# Engineering an antibody Fv against a DMP19 domain protein

The target is a DNA mimic protein DMP19 C-terminal domain-containing protein from Bacteroidales.

Target sequence, whose residues carry no prefix: MIEVRISDSKLQGAASAGVDAFLEAVISAIKDAIGGQLTGENITQLTSDQITLLAWDILHNEVMDGGFVQLIHNGYGAFIYKNPTAKAFREWGLRDLYKLIDKSRRYYNMYHDEIEQDCTDEEFMAMFERFAKFDDFDDDFVENEEEWSNQIAVYVDDHLSDFVTVEN

Starting Fv, numbered sequentially along its heavy (H:) and light (L:) chains: VH: QVQLKQSGPGLVQPSQSLSITCTVSGFSLSYFTIHWVRQSPGKGLEWLGVISYDGDTDYNTPFTSRLSINKDNSKSQVFFKMNSLQSNDTAIYYCARSFRGSRWYLDYWGQGTLVTVSA VL: DILLTQSPVILSVSPGERVSFSCRASQSISRRLHWYQQRTNGSPRLLIKYAYLLQSGIPSRFSGSGSGTDFTLSINSVESEDIADYYCQQDKSFPLTFGAGTKLELK

The predicted pose of the binder on its target:
Amino acid sequence: MIEVRISDSKLQGAASAGVDAFLEAVISAIKDAIGGQLTGENITQLTSDQITLLAWDILHNEVMDGGFVQLIHNGYGAFIYKNPTAKAFREWGLRDLYKLIDKSRRYYNMYHDEIEQDCTDEEFMAMFERFAKFDDFDDDFVENEEEWSNQIAVYVDDHLSDFVTVEN
Amino acid sequence: QVQLKQSGPGLVQPSQSLSITCTVSGFSLSYFTIHWVRQSPGKGLEWLGVISYDGDTDYNTPFTSRLSINKDNSKSQVFFKMNSLQSNDTAIYYCARSFRGSRWYLDYWGQGTLVTVSA
Amino acid sequence: DILLTQSPVILSVSPGERVSFSCRASQSISRRLHWYQQRTNGSPRLLIKYAYLLQSGIPSRFSGSGSGTDFTLSINSVESEDIADYYCQQDKSFPLTFGAGTKLELK
Repeated sequence: MIEVRISDSKLQGAASAGVDAFLEAVISAIKDAIGGQLTGENITQLTSDQITLLAWDILHNEVMDGGFVQLIHNGYGAFIYKNPTAKAFREWGLRDLYKLIDKSRRYYNMYHDEIEQDCTDEEFMAMFERFAKFDDFDDDFVENEEEWSNQIAVYVDDHLSDFVTVEN
Repeated sequence: QVQLKQSGPGLVQPSQSLSITCTVSGFSLSYFTIHWVRQSPGKGLEWLGVISYDGDTDYNTPFTSRLSINKDNSKSQVFFKMNSLQSNDTAIYYCARSFRGSRWYLDYWGQGTLVTVSA
Repeated sequence: DILLTQSPVILSVSPGERVSFSCRASQSISRRLHWYQQRTNGSPRLLIKYAYLLQSGIPSRFSGSGSGTDFTLSINSVESEDIADYYCQQDKSFPLTFGAGTKLELK
């Protein structure tokens, strides 16, 4: 497993600035340690907790930006739905996030081949209407994402050594 | 390419009606939602109302008695009508798009229609 | 109605400087706060959605932060094309409401 290091001063500064800054500092440290973005090759260097936090980062950015349709279209569907990601969030205490991912998996399984096709921008805009079954999951995510971010930050802080090695 | 194109500027006599057509392209009115916002020096940006993908409307309370928003999905047009205009209704009127559901950030805007209500 | 209070009314800066815009909500709106730029004679342009998410096509010198009631838009190195009015908007509840704006101008 790769060692992920962060300075104590950087971590304390980020925590003082709020939940989002704290999570970003930890996520950035993990990404820096693996040389950038998560890949099929570098994922084996990370623990389950580290992978789950990176899964939150992907889920949060993609769904808030363009919904589950965008998440799937950009190729992240398999990472979120084919791995034990939902169960890991449940173990972290995010039961409603687990349920959201689990309930939306049915529609991923039905539609992902179509959503994953290369398309024009106009065709992509049309996907929102074609795959409107995801709209309620998108709305639920937007409604709850601040609270889930807070809960994730609490978990990471309580289990900090599972994510990073703090340096003096 | 997403566009919202509004009918041209208007001079309106007091107590008369204002009509603006917003013609959209690059997206479907059967999914996306259209909002109307006006801008004046005294009140800044003011949300007037919305027509949702399914044709339901919601109007800001001061305008409920005199505002009507309709659309024709097959023509890609949204129709804004406001009655009983007075001088303080002088403003630039915009149509703007949001996604269906509760995601009401306005990602594309029309060019605006200057409406002047004569004294 | 949810009131959005922007400050300051005017920001005067030199090119290359970092600048920050403040928006404060009268009640918690979570992250349901969006930022717009409006150049002279132009329509509003979405910059940031949900307090922090950069809209596609917006330069990376723009960033946003905040949650609850206090929100900040930042430009890390102001360019002459950034001279405009900046507005915040909430979508927590109808009616949608906007701040009164902050004017960015060159010294």

All structures and effects on binding described here are computed predictions, not measurements.

## The heavy-chain loops

Binding after H:Gly26Glu/H:Tyr31His/H:Arg103Ser is predicted to be far weaker. In the starting design, H:Tyr31 of CDR-H1 lies against the target's Phe128, Glu129 and Asp135 and hydrogen-bonds to Asp135. H:Arg103 of CDR-H3 hydrogen-bonds to the backbone of Val63, while H:Gly26 of CDR-H1 only grazes Met125.

The mutant cannot be placed reliably on the target. It shrinks an aromatic ring and makes the binder more negative opposite an acidic surface. Either could hurt, but no single swap can be blamed. The parent, meaning the best design so far, remains the starting Fv.

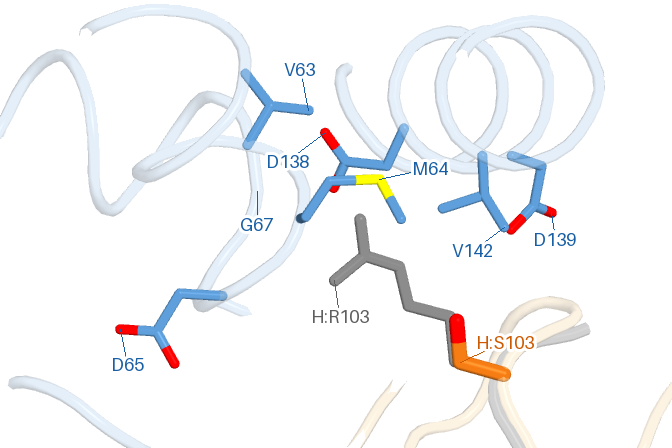
H:Arg103Ser is overlaid on the parent's pose near Val63, Asp138 and Asp139, with the old side chain gray, the new one orange and target residues blue. Only one of the repeated predictions is pictured each time, with dashes for its possible hydrogen bonds; some don't hold up in repeat predictions, and the text doesn't count them.

## The light-chain loops

Once L:Tyr50Leu is introduced, the Fv is expected to become a much weaker binder. The parent's tyrosine, in CDR-L2, rests on Met64 and Val142, a hydrophobic patch among the target's carboxylates. No dependable binding geometry emerges with leucine. Since leucine is also hydrophobic, the patch probably needs the reach or flat face of the ring. The tyrosine stays.

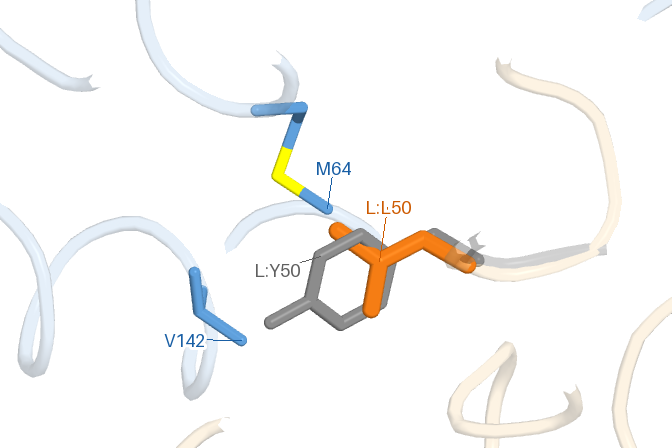
L:Tyr50Leu is overlaid on the parent's pose beside the target's Met64 and Val142.

In predicted binding, the L:Arg31Trp/L:Tyr52Trp/L:Leu53Tyr mutant falls far short of the parent. L:Arg31 of CDR-L1 ordinarily forms salt bridges with Asp20 and Glu145. In CDR-L2, L:Tyr52 leans on His60 and hydrogen-bonds to it, and L:Leu53 touches Met64. With bulky aromatics at these positions, the Fv has no well-defined placement. Lost charge pairing and crowding are both plausible causes, and the swaps are discarded together.

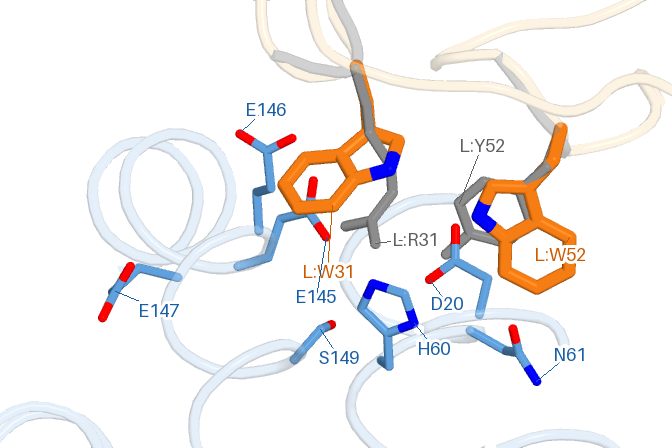
L:Arg31Trp/L:Tyr52Trp is overlaid on the parent's pose near the target's Asp20, His60, Glu145 and Glu146.

The L:Leu53Ile mutant seems, in the model, to bind about as strongly as the parent. Isoleucine keeps the contact with Met64 and also meets Asp65. The two side chains have the same size and similar hydrophobicity, so moving the branch point apparently matters little. The parent keeps its leucine.

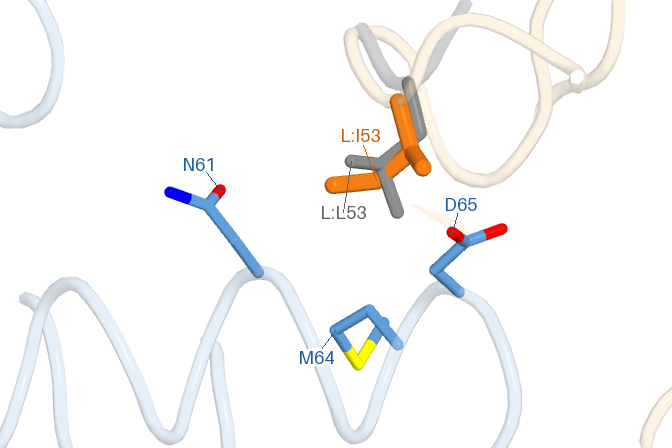
L:Leu53Ile is shown with the target's Asn61, Met64 and Asp65.

Introduced into CDR-L1, L:Ser30Leu lowers the predicted affinity. Serine hydrogen-bonds to Glu146, whereas leucine's side chain cannot and scarcely reaches that residue. A polar contact appears to be lost with no packing gained in return, and the swap is not kept.

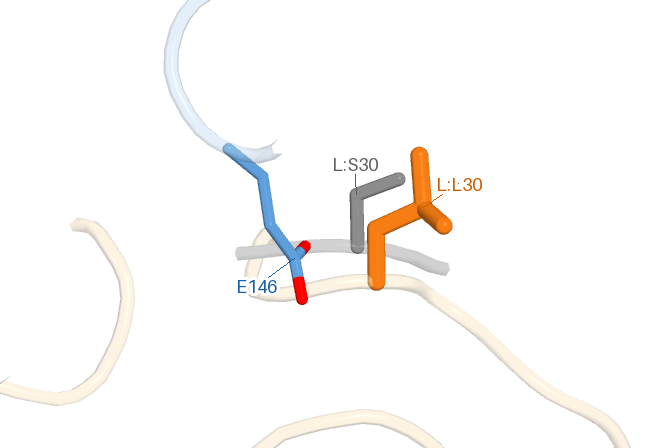
L:Ser30Leu is shown beside the target's Glu146.

## CDR-H3 and the acidic helix

H:Ser102Arg probably makes a better binder, according to the prediction. Serine at this CDR-H3 position only brushes Asp139. Arginine lies against Asp139, gains a backbone hydrogen bond to it and forms a salt bridge with Glu143. A long, positive side chain plausibly suits this acidic helix because it offers both packing surface and complementary charge. This mutant becomes the parent.

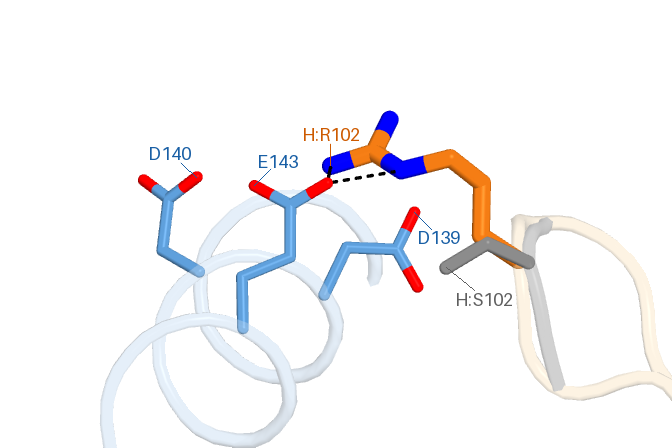
H:Ser102Arg is shown with the target's Asp139, Asp140 and Glu143.

## Light-chain contacts with His60 and Glu146

Binding after L:Tyr52Phe is computed to be stronger. In the current parent, the tyrosine sits against His60 and hydrogen-bonds to His60 and Asn61. Phenylalanine retains the packing and gives up those bonds, so the contacts alone do not explain the gain. One possibility is that the hydroxyl's bonds do not repay the cost of removing it from water. The swap joins H:Ser102Arg in the parent.

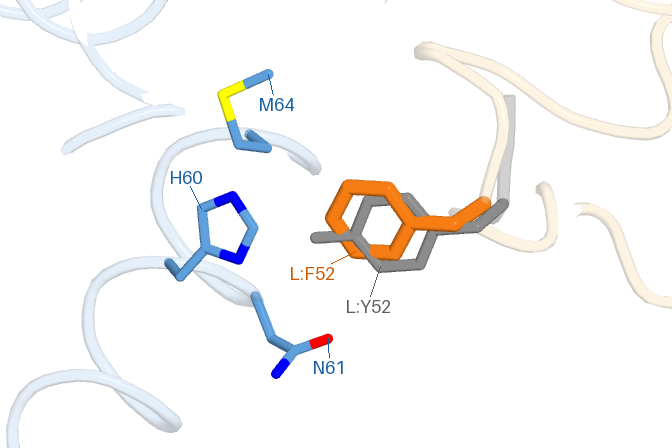
L:Tyr52Phe is shown with the target's His60, Asn61 and Met64.

Once L:Ser30Leu is introduced into this newer parent, predicted binding is neither tighter nor weaker. The hydrogen bond to Glu146 disappears again, but this time leucine stays packed against the glutamate, which may soften the loss. The same swap can thus have different effects in different backgrounds. The parent is unchanged.

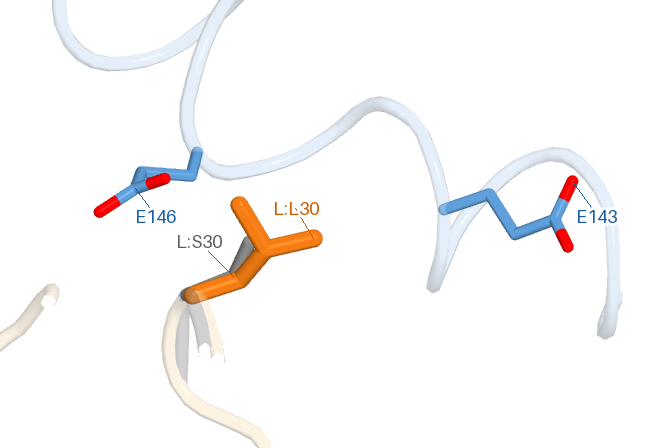
L:Ser30Leu is shown with the target's Glu143 and Glu146.

## Charged contacts across both chains

The H:Arg103Leu/L:Arg31Phe/L:Leu53Glu mutant underperforms the parent by a wide margin in modelled binding. In the parent, H:Arg103 now forms salt bridges with Asp135, Asp138 and Asp139, L:Arg31 pairs with Asp20 and Glu145, and L:Leu53 rests on Met64 and Asp65.

The mutant docks differently. H:Leu103 meets Asn150, Gln151 and Val154, while L:Phe31 settles on a largely hydrophobic patch that includes Val19, Phe22 and Ala153. L:Glu53 hydrogen-bonds to Asn150 but lies near the like charge of Glu146. These new contacts do not appear to replace the charge complementarity of the original orientation, and none of the swaps is retained.

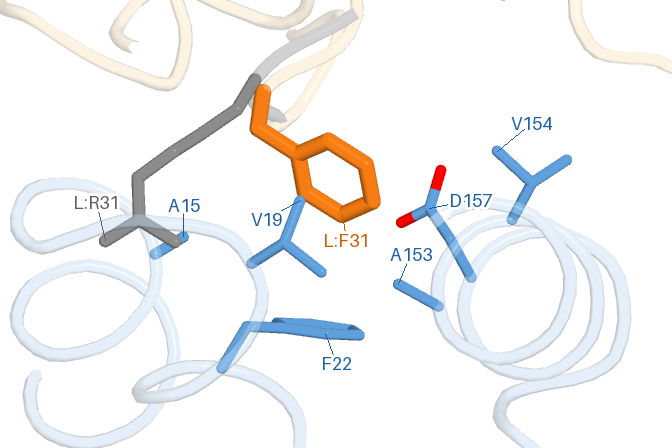
L:Arg31Phe is shown near the target's Val19, Phe22, Ala153 and Val154, with the parent overlaid on the mutant's pose.

The H:Arg103His mutant appears in the prediction to bind far less strongly than the parent. Arginine's salt bridges to Asp135, Asp138 and Asp139 give way to a complex with no trustworthy arrangement. Histidine is shorter and mostly uncharged at neutral pH, so it probably cannot engage this aspartate cluster. This single swap isolates the importance of H:Arg103, which stays.

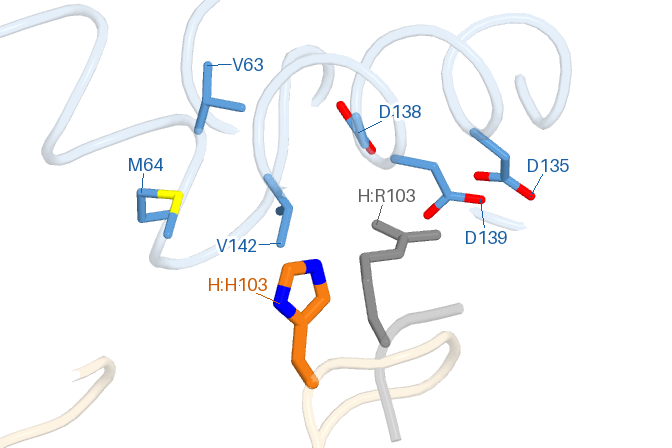
H:Arg103His is shown with target residues including Asp135, Asp138 and Asp139.

## The interface rim and neighboring loops

Introduced into CDR-H1, H:Gly26Asn leaves the expected affinity about the same. Glycine is only in glancing contact with Met125, and asparagine finds no lasting partner on the target. The position seems too peripheral for this swap to matter, and the parent keeps glycine.

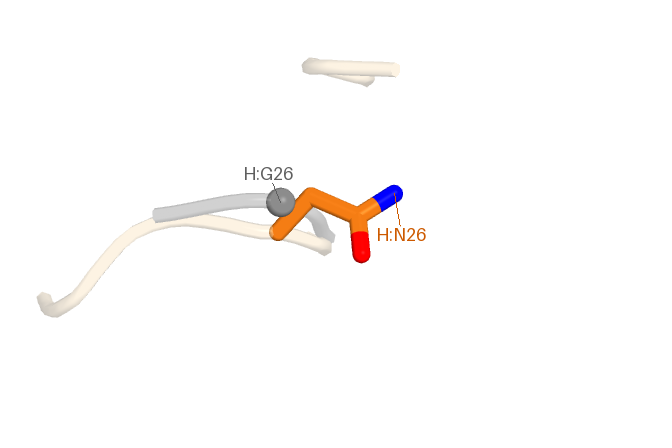
H:Gly26Asn is shown with no target residue near enough to be drawn.

H:Arg102Lys is probably a neutral change for predicted binding. Lysine preserves the packing and backbone hydrogen bond at Asp139 but lacks the salt bridges that arginine makes to Asp139 and Glu143 in this parent. The earlier gain over serine may therefore owe more to the shared contacts, or to overall positive charge, than to a particular ion pair. Arginine is retained.

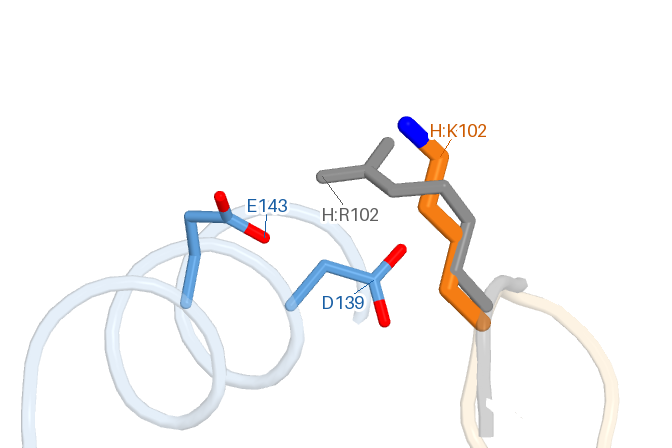
H:Arg102Lys is shown with the target's Asp139 and Glu143.

Binding after H:Arg97Lys/L:Ser30Leu/L:Leu53Ile is predicted to be stronger. At the base of CDR-H3, H:Lys97 only skims Met125, as the arginine does. L:Leu30 lies against Glu146 without serine's hydrogen bond, and L:Ile53 preserves the contacts with Met64 and Asp65. Elsewhere, H:Phe32 gains packing against Phe128, and H:Arg103 against Asp138.

The contacts at the swapped positions do not explain the improvement, which may reflect a subtle resettling of the interface. Each light-chain swap is neutral in its most recent separate test, and H:Arg97Lys is untested alone, so the credit belongs to the combination. All three pass into the parent.

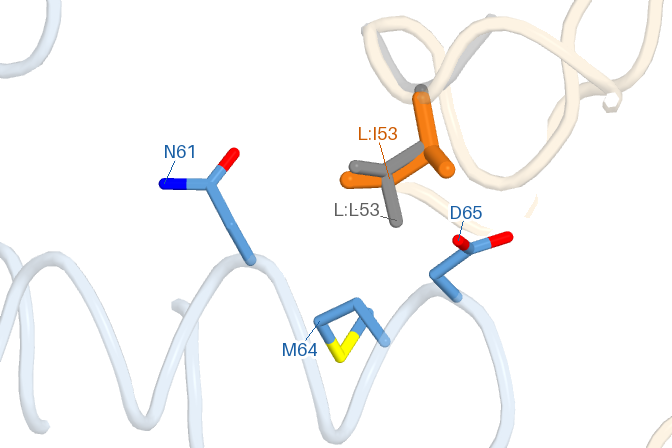
L:Leu53Ile is shown beside the target's Asn61, Met64 and Asp65.

Once H:Ser28His/L:Leu30His/L:Arg32His is introduced, the Fv is modelled as a much weaker binder. H:His28 in CDR-H1 keeps serine's hydrogen bond to Glu129. In CDR-L1, L:His30 loses most of leucine's contact with Glu146, and L:His32, like the arginine it replaces, hardly meets Val142 and Glu143.

Unchanged residues suffer too: H:Arg103 loses its salt bridge to Asp139, and L:Arg31 its packing against Glu146. Poorer fit and reduced positive charge may both contribute, though the swaps' effects cannot be separated. The parent stands.

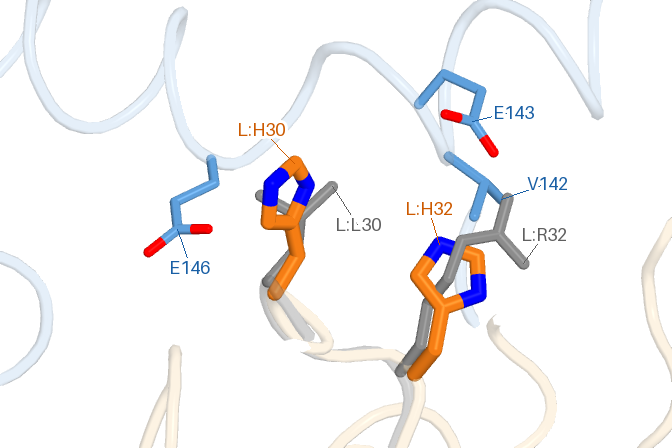
L:Leu30His/L:Arg32His is shown with the target's Val142, Glu143 and Glu146.

## The whole interface

The best design overall is H:Arg97Lys/H:Ser102Arg/L:Ser30Leu/L:Tyr52Phe/L:Leu53Ile. It is predicted to bind far better than the starting Fv, and its interface is modelled with confidence.

Final sequence: VH: QVQLKQSGPGLVQPSQSLSITCTVSGFSLSYFTIHWVRQSPGKGLEWLGVISYDGDTDYNTPFTSRLSINKDNSKSQVFFKMNSLQSNDTAIYYCAKSFRGRRWYLDYWGQGTLVTVSA VL: DILLTQSPVILSVSPGERVSFSCRASQSILRRLHWYQQRTNGSPRLLIKYAFILQSGIPSRFSGSGSGTDFTLSINSVESEDIADYYCQQDKSFPLTFGAGTKLELK

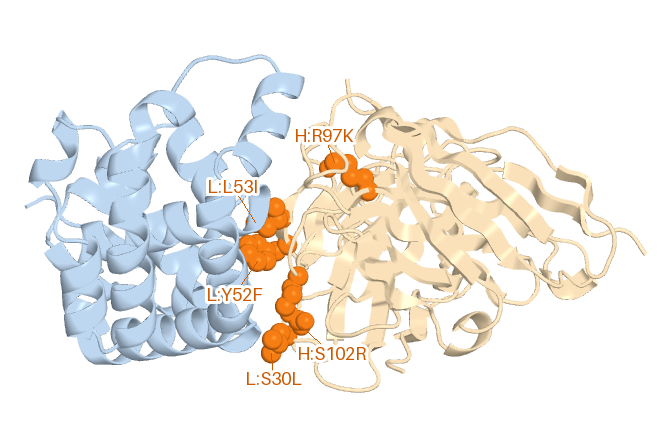
The final complex is shown with the target pale blue, the binder pale orange and side chains that differ from the start as orange spheres.

The predictions favor long, positive side chains facing this target's acidic helices. The clearest case is H:Arg103, opposite Asp135, Asp138 and Asp139. Either arginine or lysine serves at H:102, against Asp139. H:Arg100 pairs with Asp135, L:Arg31 with Asp20 and Glu145, and L:Lys49 with Asp65, although none of these is tested alone.

Between the charges, the predictions favor aromatic and aliphatic packing: tyrosine at L:50 on Met64 and Val142, phenylalanine at L:52 on His60, and leucine or isoleucine at L:53 on Met64. H:Tyr31, H:Phe32 and H:Phe99 gather around Phe128, while H:Ser28 and H:Ser30 hydrogen-bond to Glu129, and L:Ser67 to Glu146. Leucine at L:30 is acceptable in some backgrounds but not all.

The changes to avoid are replacing H:Arg103 and trading the L:Tyr50 ring for leucine. Combined swaps that reduce the binder's positive charge also deserve caution, since every such mutant here is predicted to bind far more weakly.